Client: My target is a RelE/ParE family toxin from a Bacteroides type II toxin-antitoxin system: MEIVWLASAIEDFVSLLEKVDSLFGKAVATKVKYKISSHINLLASFPCMGMRDFYFSDDKYDVRYLINTPNVIYYAISRNEILIISILDTRQSPEMIRHTIAEILKQSR

The starting nanobody is: EVQLVESGGGLVQAGGSLRLSCAASGFTSSRYEDGWYRQAPGKQRVVVASISSSGTTAYANSVKGRFTISRDNAKNTVYLQMNSLKPEDTAVYYCARDIYSGSGFRESWGQGTQVTVSS

Backbone model:
Amino acid sequence: MEIVWLASAIEDFVSLLEKVDSLFGKAVATKVKYKISSHINLLASFPCMGMRDFYFSDDKYDVRYLINTPNVIYYAISRNEILIISILDTRQSPEMIRHTIAEILKQSR
Amino acid sequence: EVQLVESGGGLVQAGGSLRLSCAASGFTSSRYEDGWYRQAPGKQRVVVASISSSGTTAYANSVKGRFTISRDNAKNTVYLQMNSLKPEDTAVYYCARDIYSGSGFRESWGQGTQVTVSS
Repeated sequence: MEIVWLASAIEDFVSLLEKVDSLFGKAVATKVKYKISSHINLLASFPCMGMRDFYFSDDKYDVRYLINTPNVIYYAISRNEILIISILDTRQSPEMIRHTIAEILKQSR
Repeated sequence: EVQLVESGGGLVQAGGSLRLSCAASGFTSSRYEDGWYRQAPGKQRVVVASISSSGTTAYANSVKGRFTISRDNAKNTVYLQMNSLKPEDTAVYYCARDIYSGSGFRESWGQGTQVTVSS
């Protein structure tokens, strides 16, 4: 299946890597870059490997997430595509995470 | 596709300087990051320096204060100025461009240029 990153997911990834670089240095940021990207790339072969999010899933989108500690990677399966929605810090409240995903999905419609 | 060609490597005595160049050609999205990496014999390739498309730089601790990364956007060329070279800096140096787009994270690598620092 084809993996397509929404603009929100691209921005989250770049911002996350800049933050890791600032706190821990470039070598650590490079390892995090490959850890996240390789995890996401598994979805091309295993699109259903993430936990299903029943709150956001509907007839159009099967919404799921991967745990890549300390982050969560939200994605959706729609038609023959995997849409990477957002990469969020799990230390955020569940309410903040739901609000963020809801706004991205609303804009994607 | 982005293609990268390094140049400027060579043999230099300890305490000397070299400037590496990496000429980039081909299509690039607006979101990218260029970097220099090095690989000593029998060791893994490690990051040395990076520069974002907006010009933000970062350095490995082992080269801070001695190496400077820069980019000339008009020539689409990335430079690594290496000063106060040490025998420990001996390695093959690679440039790379990380590209972030709707297709996700992609990398393009040059073929490498040898830097040898003699004592």

Where does it sit?

Consultant: On a mostly helical face of the target, including Glu11, Phe13, Val14, Leu17, Lys26, Lys33, Tyr34 and Ser37, and along the strand from Ile3 to Trp5. Numbering runs sequentially along each chain, without an antibody scheme. All structures and outcomes here are computed predictions, not measurements.

Client: What happens with Ser50Trp and Ser101Lys in the binder?

Consultant: The pair ranks far worse than the start. Ser50 in CDR2 hydrogen-bonds to target Lys26, while Ser101 in CDR3 grazes target Trp5 and Ile10. The variant cannot be placed reliably. Tryptophan may be too bulky, though either substitution could be responsible.

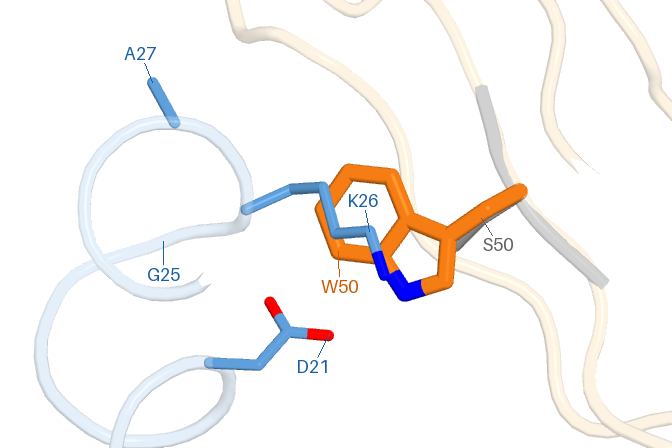
Ser50Trp laid onto the earlier pose near target Lys26 and Ala27, with the old side chain gray, the new one orange and target residues blue. Dashes in these pictures mark polar contacts in a single prediction; only those that persist from model to model count as bonds in the text.

Client: And Ser50Gln alone?

Consultant: It scores below the start. Serine's contact with target Lys26 gives way to an uncertain pose, so the longer side chain may fit poorly in these surroundings.

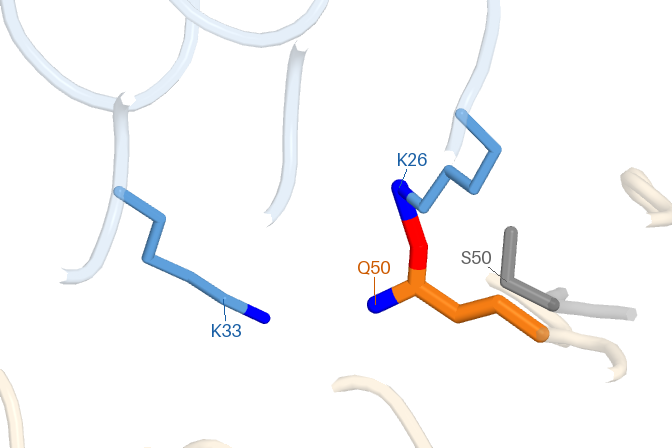
Ser50Gln beside target Lys26 and Lys33.

Client: What about Tyr100Phe with Gly102Asp in CDR3?

Consultant: That is predicted to be neutral, so the start stays. Phenylalanine keeps the ring's packing against target Phe13 and Val14 and adds Leu17. Position 102 still bonds to target Trp5 through the backbone, which needs no particular side chain.

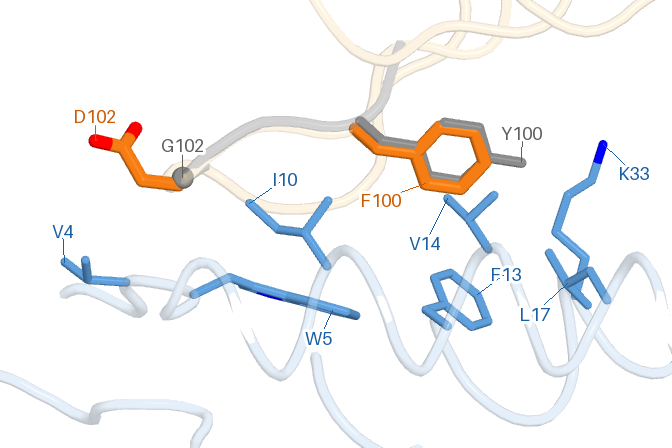
Tyr100Phe and Gly102Asp with target Trp5, Phe13, Val14 and Leu17.

Client: How do Arg31Thr and Tyr100Glu fare?

Consultant: They score far below the start. Arg31 in CDR1 originally forms a salt bridge with target Glu11 and rests against Val14, but the variant has no dependable pose. Losing that bridge could hurt, as could putting a charge on the hydrophobic patch under Tyr100.

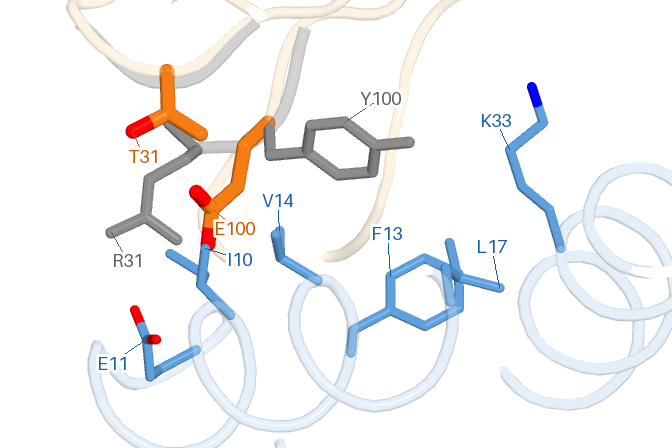
Arg31Thr and Tyr100Glu overlaid on the earlier pose, near target Glu11, Phe13 and Val14.

Client: And Phe105Gly?

Consultant: It is predicted to be strongly deleterious. This CDR3 ring lies against target Lys33, Tyr34 and Ser37. Glycine has no side chain to fill that space, and the placement becomes uncertain, suggesting that the ring is an anchor.

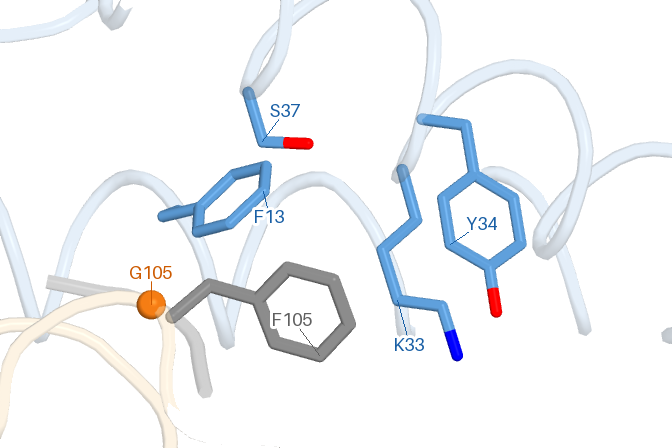
Phe105Gly on the earlier pose, facing target Lys33, Tyr34 and Ser37.

Client: What does Ser50Lys with Ser103Leu do?

Consultant: It ranks far worse than the start. Ser50 bonds to target Lys26 and Ser103 in CDR3 skims target Ile3 and Trp5, but their replacements cannot be positioned with confidence. A lysine facing the target's lysines may be repelled, though this step does not isolate it.

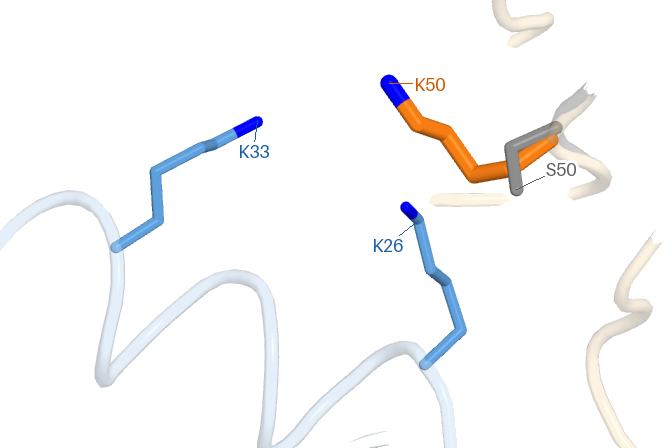
Ser50Lys on the earlier pose, near target Lys26 and Lys33.

Client: How about Ser103Arg with Glu107Gln?

Consultant: This ranks far better and becomes the best design so far. Arg103 only skims the target strand, as serine does, and Gln107 in CDR3 keeps glutamate's hydrogen bond and packing with target Tyr34. Elsewhere, target Lys33 gains a salt bridge from binder Glu33 and a hydrogen bond from binder Tyr100. The altered charge may help the loop settle, but neither substitution can take sole credit.

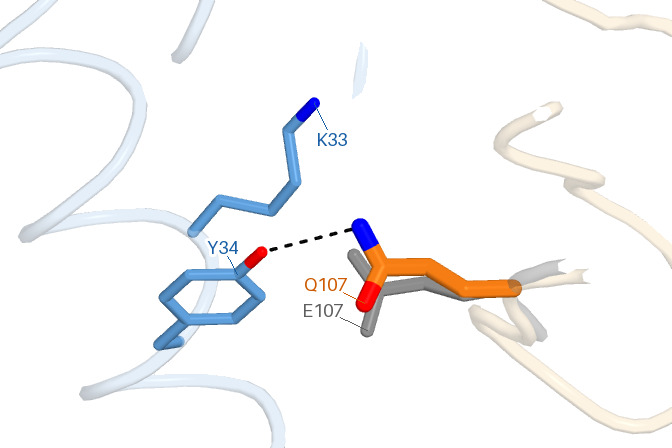
Glu107Gln beside target Lys33 and Tyr34.

Client: From there, what about Glu33Asp and Gly104Val?

Consultant: They score far below the best design so far. Binder Glu33 in CDR1 bridges target Lys26 and Lys33, and Gly104 in CDR3 brushes target Trp5. No reliable pose emerges afterward. Aspartate may be too short, or valine may restrict the loop.

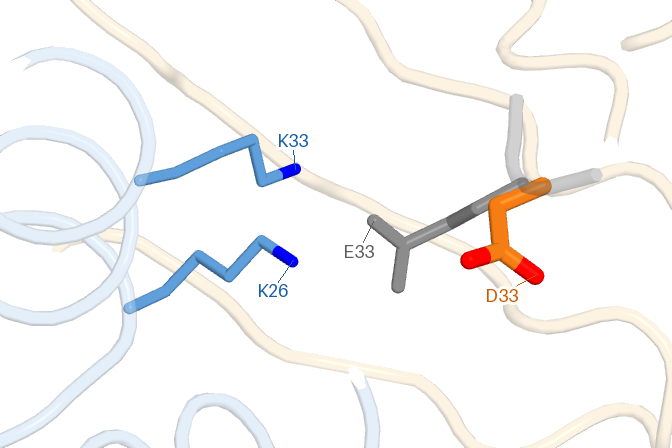
Binder Glu33Asp on the earlier pose, with target Lys26 and Lys33.

Client: And Glu33Asn with Asp98Gly?

Consultant: The prediction is strongly deleterious. Binder Glu33 and Asp98, in CDR3, both pair with target Lys33. With both acids gone the placement is unresolved, plausibly because that lysine loses its countercharges.

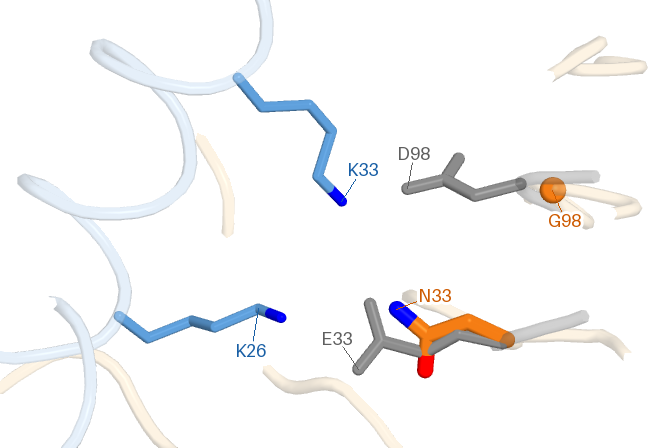
Glu33Asn and Asp98Gly on the earlier pose, near target Lys26 and Lys33.

Client: What does Gly102Lys do?

Consultant: It scores above the best design so far and is carried forward. The backbone hydrogen bond with target Trp5 persists and no new contact appears, so the contacts do not explain the gain.

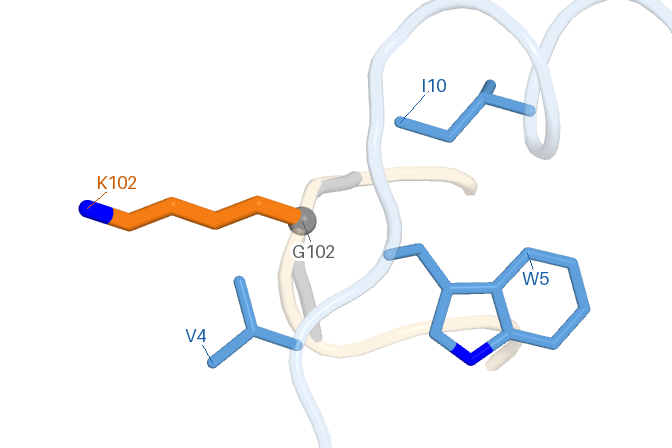
Gly102Lys alongside target Val4, Trp5 and Ile10.

Client: How do Phe105Tyr and Gln107Met compare?

Consultant: They rank far worse. Tyrosine keeps the ring's contacts, which now include target Phe13, but methionine loses glutamine's hydrogen bond and most of its packing with target Tyr34. Target Lys33 also loses its bonds to binder Glu33 and Tyr100. Either the added hydroxyl or the missing amide could disturb this network.

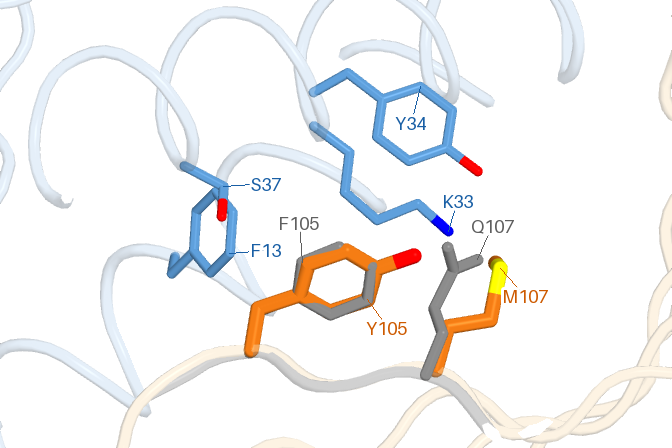
Phe105Tyr and Gln107Met with target Phe13, Lys33, Tyr34 and Ser37.

Client: What about Ala58Tyr with Asp98Trp?

Consultant: That step is predicted to be strongly deleterious. Ala58 in CDR2 nestles against target Lys26, and Asp98 pairs with target Lys33. The variant has no trustworthy pose, perhaps reflecting crowding by the rings, the lost charge, or both.

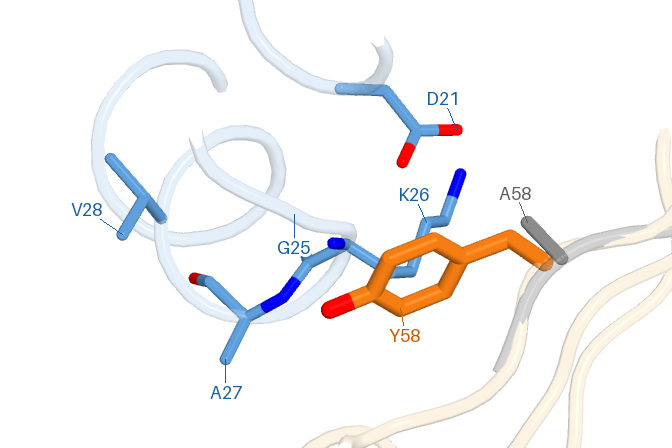
Ala58Tyr on the earlier pose, near target Asp21, Lys26 and Ala27.

Client: And Ser50Phe with Asp98Glu?

Consultant: They score far below the best design so far. The new contacts are uncertain, but phenylalanine cannot supply serine's hydrogen bond to target Lys26. Glutamate keeps the charge, yet its extra length might misalign the bridge to target Lys33.

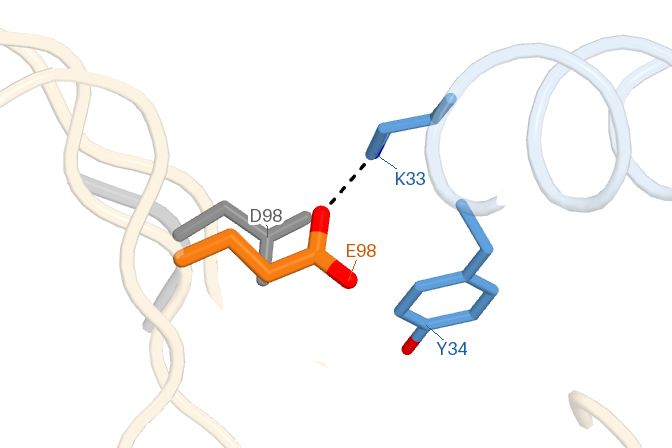
Asp98Glu beside target Lys33 and Tyr34.

Client: How does Arg31Asn fare?

Consultant: It ranks worse. Arginine's salt bridge to target Glu11 and packing against Val14 give way to a glancing contact with target Ile10. The shorter, neutral asparagine seems to lack the reach and charge for them.

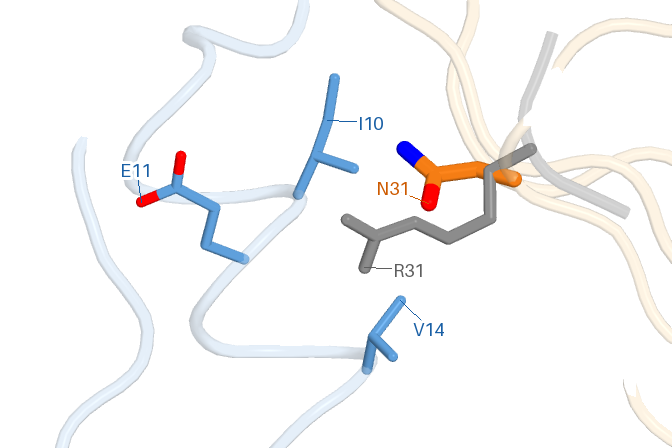
Arg31Asn with target Ile10, Glu11 and Val14.

Client: What about Ser50Gln with Ala58Gly?

Consultant: The pair is predicted to be beneficial, and both are kept. Gln50 hydrogen-bonds to and lies against target Lys26, as serine does, while Gly58 gives up most of alanine's contact there. Since Ser50Gln alone scores below the start, glycine may be making room for it. However, CDR3 also differs between those steps, so that remains an inference.

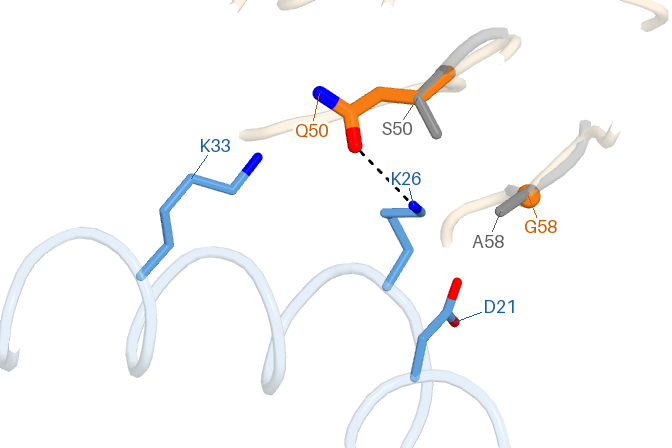
Ser50Gln and Ala58Gly with target Asp21, Lys26 and Lys33.

Client: And Gly104Ile with Phe105Lys?

Consultant: That ranks far worse than the best design so far. Gly104 brushes target Trp5 and Phe105 sits against the target helices, whereas the variant cannot be placed confidently. Lysine trades the ring for a positive charge near target Lys33, and isoleucine may strain the loop.

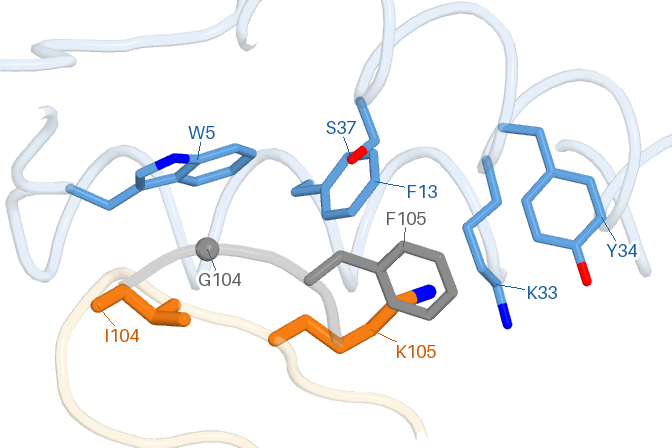
Gly104Ile and Phe105Lys on the earlier pose, near target Trp5, Phe13, Lys33 and Tyr34.

Client: What do Asp98Lys and Gln107Tyr do?

Consultant: They are predicted to be strongly deleterious. Asp98's bridge to target Lys33 and Gln107's bond to target Tyr34 give way to an unresolved interface. Charge reversal probably creates repulsion, and tyrosine's bulk may contribute.

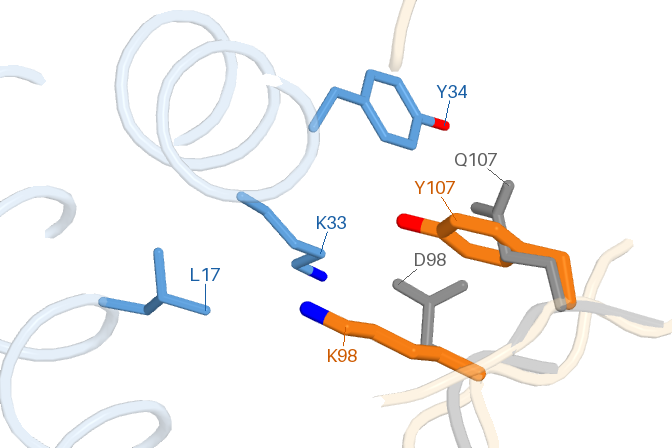
Asp98Lys and Gln107Tyr on the earlier pose, near target Leu17, Lys33 and Tyr34.

Client: Which design ranks best overall?

Consultant: The one carrying Ser50Gln, Ala58Gly, Gly102Lys, Ser103Arg and Glu107Gln. It ranks far better than the start and has a confidently predicted interface: EVQLVESGGGLVQAGGSLRLSCAASGFTSSRYEDGWYRQAPGKQRVVVAQISSSGTTGYANSVKGRFTISRDNAKNTVYLQMNSLKPEDTAVYYCARDIYSKRGFRQSWGQGTQVTVSS

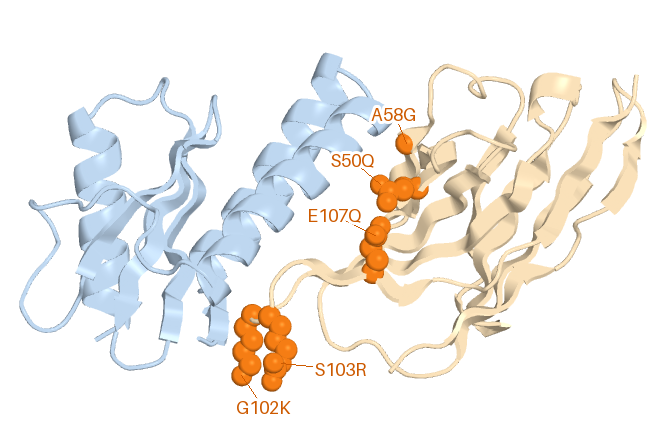
The whole final complex, with the target pale blue, the binder pale orange and side chains that differ from the start as orange spheres.

Client: So what does this target want from a binder?

Consultant: The predictions favor surrounding target Lys33 with the binder's acidic Glu33 and Asp98 and a hydrogen bond from Tyr100. They favor aromatic packing too: tyrosine or phenylalanine at 100 against target Phe13 and Val14, and Phe105 against target Phe13, Lys33, Tyr34 and Ser37.

Neutral hydrogen-bonding side chains suit the flanks, with Gln107 at target Tyr34, and serine at 50, or glutamine alongside Gly58, at target Lys26. Framework Val47 adds packing nearby. Position 102 holds target Trp5 by the backbone, with lysine preferred to glycine. Arginine outranks asparagine at 31, although the final model retains only its packing against target Val14.

The variants to avoid remove or resize those acids, replace either ring with glycine or a charged residue, or put bulky rings or lysine near target Lys26. Most of those substitutions come in pairs, so their individual costs remain uncertain.